Substitutions in a nanobody against a peptidase A2 domain-containing protein from Methanomicrobia

Target, possibly a single domain of this protein: MGRVFREVKIRSNIGEDEVRALFDTGASRTFIRNDIAKKIGSLVELRRPRIATLGDGENKIKIKEGIFLEISLDDYVISTDADVSDKLAHELIIGASTMQEWGIVVDAESEKVVIKERKTSFELV

Starting nanobody, numbered sequentially along the chain: QVQLVESGGALVQPGGSLRLSCAASGFTFGKRRLRWYRQAPGKEREWVAGMFASDGKISYEDSVKGRFTISRDDARNTVYLQMNSLKPEDTAVYYCNVFSEEEYWGQGTQVTVSS

Every structure here was computed, and each verdict on binding came from assessing those modelled interfaces, with nothing measured in the lab.

1. Once Ser54 to Arg was introduced in CDR2, predicted affinity was lower than for the starting design. The serine had hydrogen bonded to target Glu18 through both its backbone and its hydroxyl. Arginine kept only the backbone bond and formed no salt bridge despite its complementary charge, while binder Arg33 lost its packing against target Val19. Either loss may have contributed, and the starting design remained the incumbent.

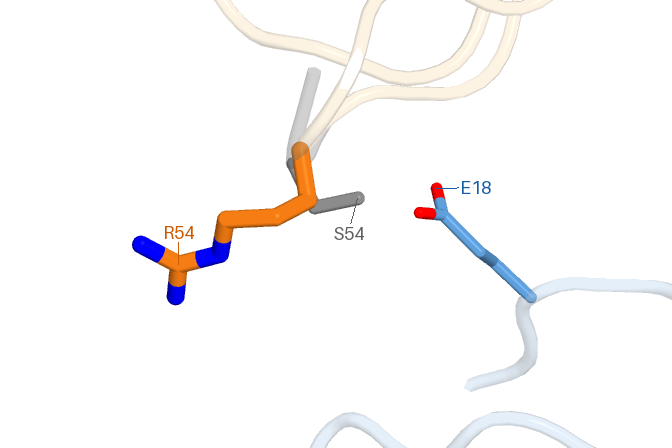
Ser54 to Arg beside target Glu18, with the old side chain in gray, the new one in orange and the target in blue. These views use one predicted model apiece and draw its polar contacts as dashes; the text goes by what most predictions agree on, which may be fewer bonds.

2. Against the incumbent, Arg35 to Asn in CDR1 lost on predicted binding. The arginine had formed salt bridges with target Asp17 and Glu91 and a hydrogen bond to the backbone of target Glu18, whereas asparagine only grazed target Lys39. In the framework, Arg45 gained a salt bridge to target Asp35 as Tyr37 lost its hydrogen bond to that residue. A short, neutral amide probably lacked the reach and charge to serve this acidic patch, and Arg35 stayed.

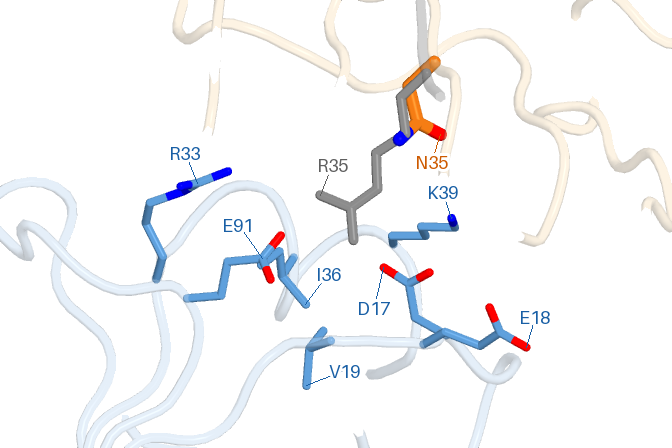
Arg35 to Asn, with target residues including Asp17, Glu18, Lys39 and Glu91.

3. The binder bearing Leu34 to Thr in CDR1 and Ser100 to Ala in CDR3 outperformed the incumbent in the predictions. Neither position made consistent contact with the target before or after, so the contacts did not explain the gain. An effect on loop shape was possible, but neither substitution was tested alone to earn the credit. Both were carried forward.

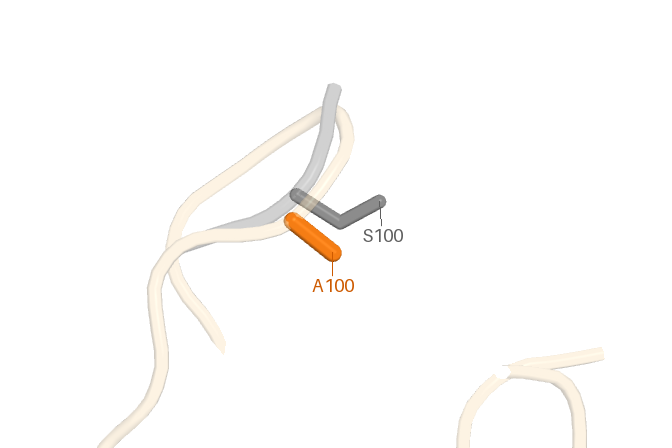
Ser100 to Ala, with no target residue near enough to be drawn.

4. For Phe99 to Met in CDR3, the computed verdict was probably a better binder. Both side chains lay against target Arg20 and Glu91, so the flexible methionine may simply have fitted that surface better than a rigid ring. The gain came even though binder Arg33 gave up its salt bridge to target Glu7 and its packing against target Val19. This variant became the incumbent.

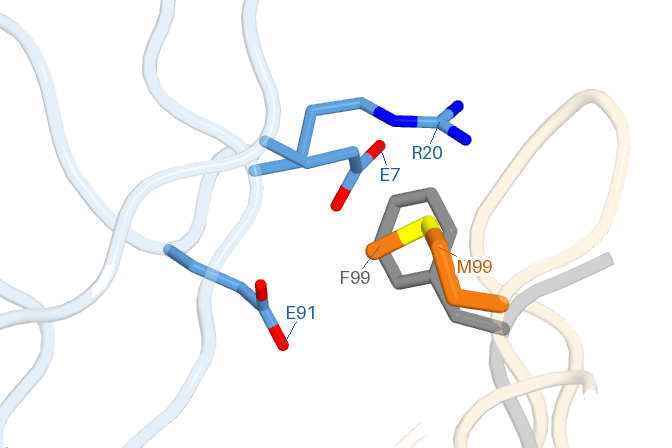
Phe99 to Met, with target Glu7, Arg20 and Glu91.

5. In the Ile58 to Thr variant, predicted recognition of the target was about the same. This CDR2 position had no persistent contact with the target as either residue, which was consistent with a smaller, more polar side chain making little difference. The incumbent kept Ile58.

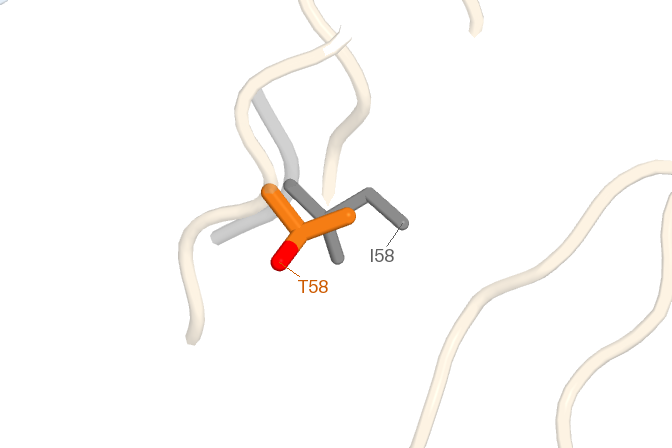
Ile58 to Thr, with no target residue within drawing distance.

6. With Arg35 to Gly in CDR1 and Ser54 to Tyr in CDR2 both in the sequence, predicted affinity was far lower. The variant could not be placed reliably on the target, so its contacts were unknown. It lacked both the arginine that had bridged target Asp17 and Glu91 and the serine hydroxyl that had bonded to target Glu18. Variant 2 made the missing arginine a reasonable suspect, but the bulky tyrosine could have shared the blame. Neither substitution was kept.

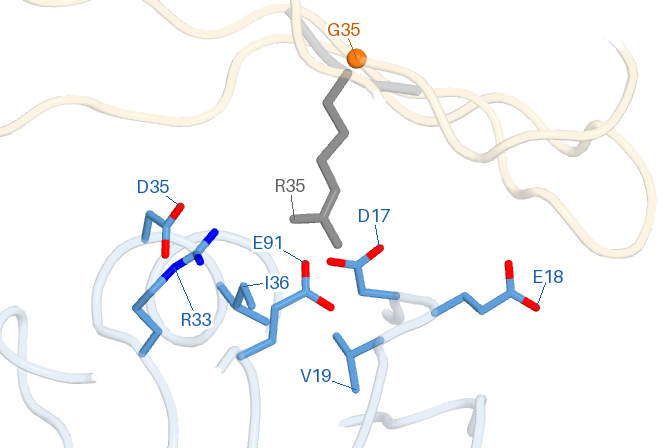
Arg35 to Gly, with target residues including Asp17, Glu18, Val19 and Glu91.

7. Set against the incumbent, Arg33 to Phe in CDR1 lost heavily on predicted binding. The binder's arginine had formed a salt bridge with target Glu91, which an uncharged aromatic ring could not reproduce. No dependable binding orientation emerged for the variant, suggesting that this arginine helped to anchor the nanobody. The incumbent stood.

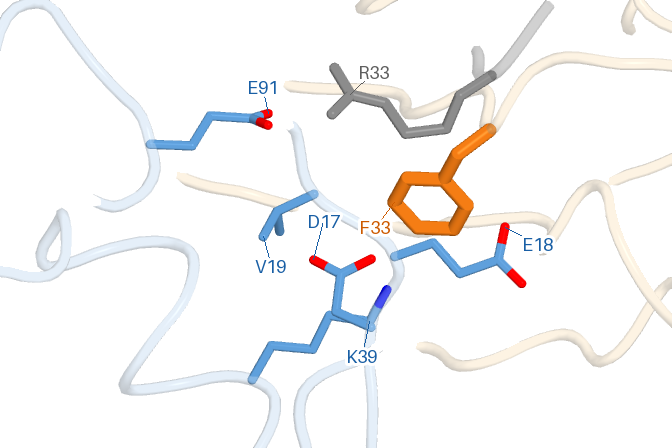
Binder Arg33 to Phe, with target Asp17, Glu18, Val19, Lys39 and Glu91.

8. The binder carrying Phe52 to Glu in CDR2 was predicted to outperform the incumbent. The ring had rested against target Glu16, Asp17 and Glu18, and glutamate replaced that packing with a negative charge near Asp17 and Glu18, which would normally be unfavorable. Local contacts therefore did not explain the gain. Elsewhere, binder Arg45 gained a salt bridge to target Asp35, and binder Arg35 no longer sat close to the like charge of target Arg33. Those shifts may have outweighed the loss of hydrogen bonds from binder Tyr37 to target Asp35 and from the binder's Ala53 backbone to target Glu18. Glu52 was carried forward.

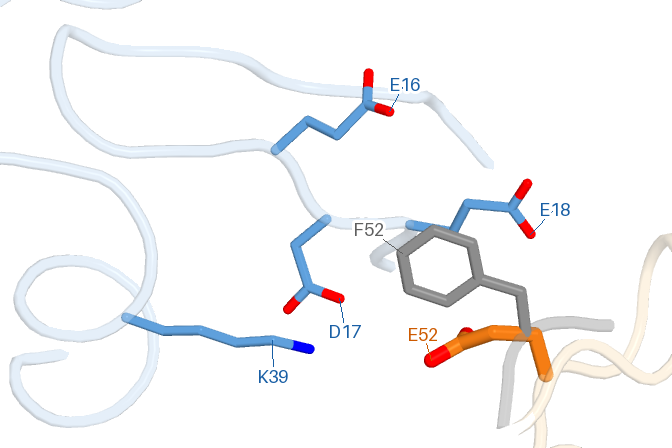
Phe52 to Glu, with target Glu16, Asp17, Glu18 and Lys39.

9. Met99 to Phe, which restored the original CDR3 residue, came out of the modelling as probably a much worse binder. The ring still lay against target Arg20 and Glu91, but binder Glu103 lost its packing against Glu91. As in variant 4, methionine seemed the better fit, and touching the same target residues did not make the side chains equivalent. Met99 stayed.

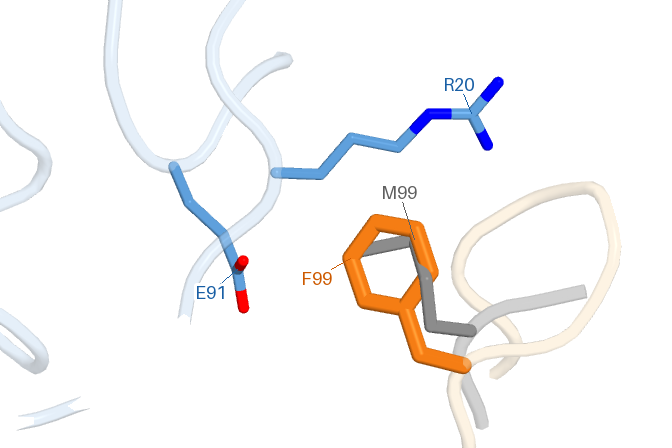
Met99 to Phe, with target Arg20 and Glu91.

10. In the Met99 to Tyr variant, modelled recognition of the target was far poorer. Tyrosine also retained contact with target Arg20 and Glu91, and binder Glu103 again stopped packing against Glu91. A recovered hydrogen bond between binder Tyr37 and target Asp35 did not compensate. The similar results with phenylalanine and tyrosine pointed to ring shape or bulk as the likely problem, and the incumbent was unchanged.

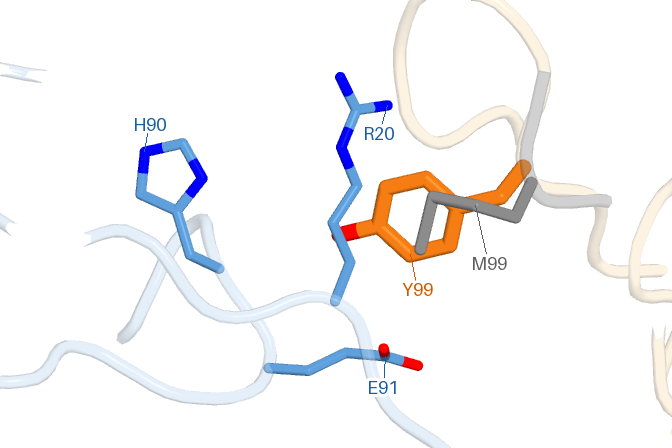
Met99 to Tyr, with target Arg20, His90 and Glu91.

11. Once Arg33 to Thr was in the binder's CDR1, expected affinity fell sharply. In the incumbent, this arginine paired with target Glu91 and hydrogen bonded to the backbone of target Glu18. The threonine variant yielded no trustworthy model of the complex. A small polar residue had now fared much like a large aromatic one, suggesting a need for arginine's length and positive charge. Arg33 was retained.

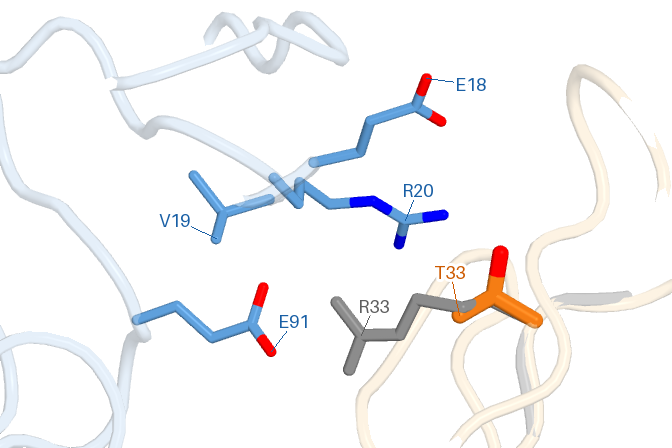
Binder Arg33 to Thr, superposed on the earlier design's pose, with target Glu18, Val19, Arg20 and Glu91.

12. Compared with the incumbent, Glu101 to Asp in CDR3 roughly tied on predicted binding. Both residues hydrogen bonded to target Arg20 through their own backbone, which probably explained why shortening the acidic side chain mattered so little. The incumbent kept Glu101.

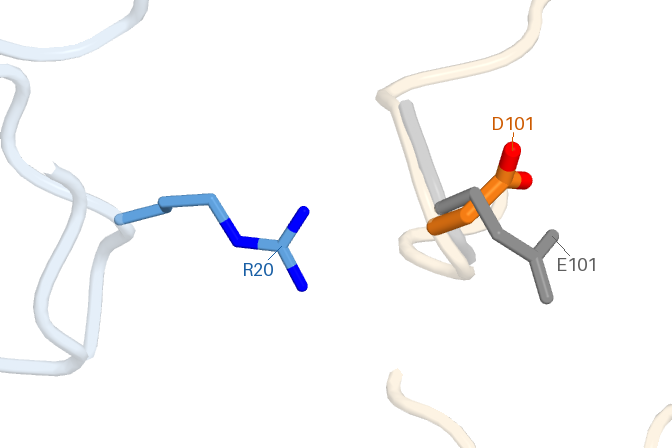
Glu101 to Asp, with target Arg20.

13. The binder with Met99 to Ile underperformed the incumbent in the calculations. Where methionine had packed against target Arg20 and Glu91, isoleucine only brushed target Glu7 and Arg20. Its CDR3 neighbors also shifted: Ala100 lost its backbone hydrogen bond to Arg20 and Glu103 its packing against Glu91, although Glu102 gained a salt bridge to target Arg3. Hydrophobicity alone was apparently insufficient, with the shorter, branched side chain fitting less well. Met99 was kept.

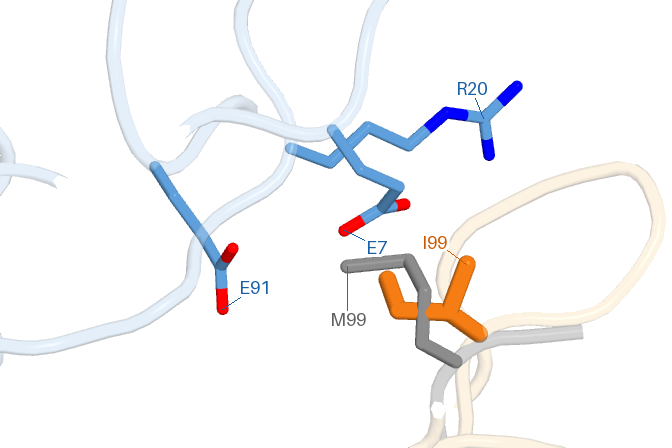
Met99 to Ile, with target Glu7, Arg20 and Glu91.

14. For Ser54 to His in CDR2, the prediction was probably a neutral change. Histidine gave up the serine's hydrogen bond to target Glu18 and made only marginal contact with that residue. The tie suggested that this bond was dispensable, at least in this design, and that its loss might not have explained variant 1 either. The incumbent kept Ser54.

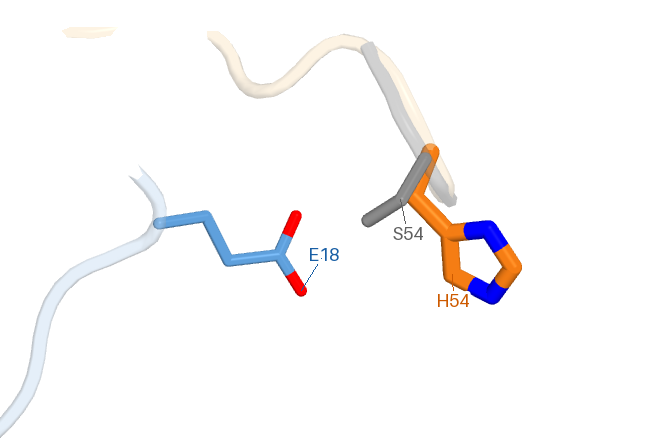
Ser54 to His, with target Glu18.

15. In the variant combining Ser54 to Lys in CDR2 with Glu101 to Pro in CDR3, computed recognition of the target was poorer. Lysine traded the hydrogen bond to target Glu18 for a glancing contact, with no salt bridge. Proline preserved the backbone bond to target Arg20, but binder Ala100 lost its own, and binder Met99 and Glu103 no longer packed against target Glu91. Proline's rigid backbone may have disturbed the loop, though its effect could not be separated from that of lysine. Neither was adopted.

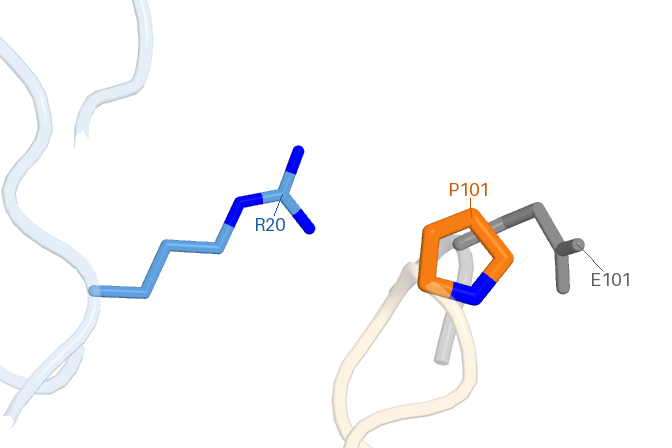
Glu101 to Pro, with target Arg20.

16. With Ser54 to Ile in place, predicted affinity was lower. Isoleucine lay against target Glu18 without hydrogen bonding to it, and binder Glu103 lost its packing against target Glu91. Since histidine had dropped the same hydrogen bond without a clear penalty, the cost more plausibly came from placing a nonpolar group beside a carboxylate, or from the change in CDR3. Ser54 stayed.

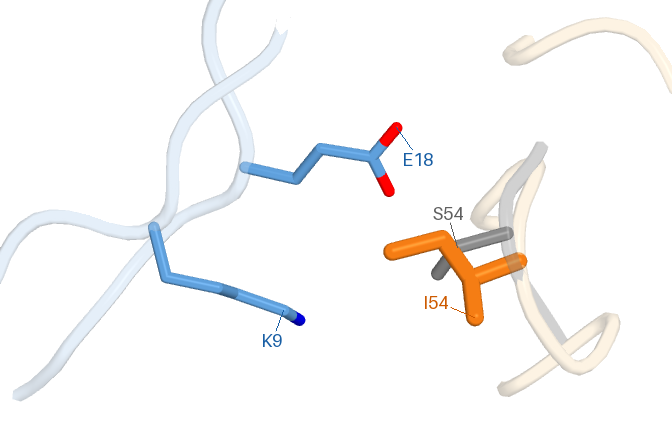
Ser54 to Ile, with target Lys9 and Glu18.

The best design overall was variant 8, which carried Leu34 to Thr, Phe52 to Glu, Phe99 to Met and Ser100 to Ala. It was predicted to bind far better than the starting nanobody, and its interface was modelled with confidence.

Final sequence: QVQLVESGGALVQPGGSLRLSCAASGFTFGKRRTRWYRQAPGKEREWVAGMEASDGKISYEDSVKGRFTISRDDARNTVYLQMNSLKPEDTAVYYCNVMAEEEYWGQGTQVTVSS

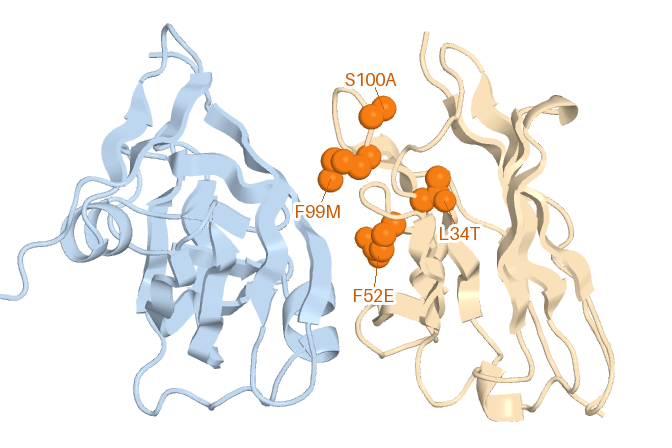
The whole final complex, with the target in pale blue, the binder in pale orange and the side chains that differ from the start as orange spheres.

Above all, the predictions favored arginine at binder positions 33 and 35. In the final model these CDR1 residues formed salt bridges with target Glu91 and Asp17, respectively, and both hydrogen bonded to the backbone of target Glu18 in a strand. In CDR3, the preference was for flexible, unbranched methionine at 99, lying against target Arg20 and Glu91. Beside it, the backbones of binder Ala100 and Glu101 bonded to Arg20, and aspartate served about equally well at 101. Binder Glu103 paired with target Arg33 and packed against Glu91, a contact lost in several variants predicted to be weaker.

The framework covered a target helix, with binder Tyr37 and Arg45 at target Asp35, binder Glu44 at target Asn34 and Lys38, and binder Trp47 at target Lys39, although no alternatives were tried at those positions. The predictions also favored glutamate over phenylalanine at binder position 52, and Thr34 with Ala100 as a pair, for reasons their direct contacts did not reveal. At binder position 54, serine or histidine suited the site beside target Glu18.

The changes to avoid, as far as these predictions went, were replacing Arg33 or Arg35 in the binder, putting an aromatic ring or isoleucine at 99, and putting arginine or isoleucine at 54. Lysine at 54 and proline at 101 were disfavored as a pair. Positive charge appeared useful where it formed real salt bridges in the models, but merely adding it near the target's acidic residues brought no predicted benefit.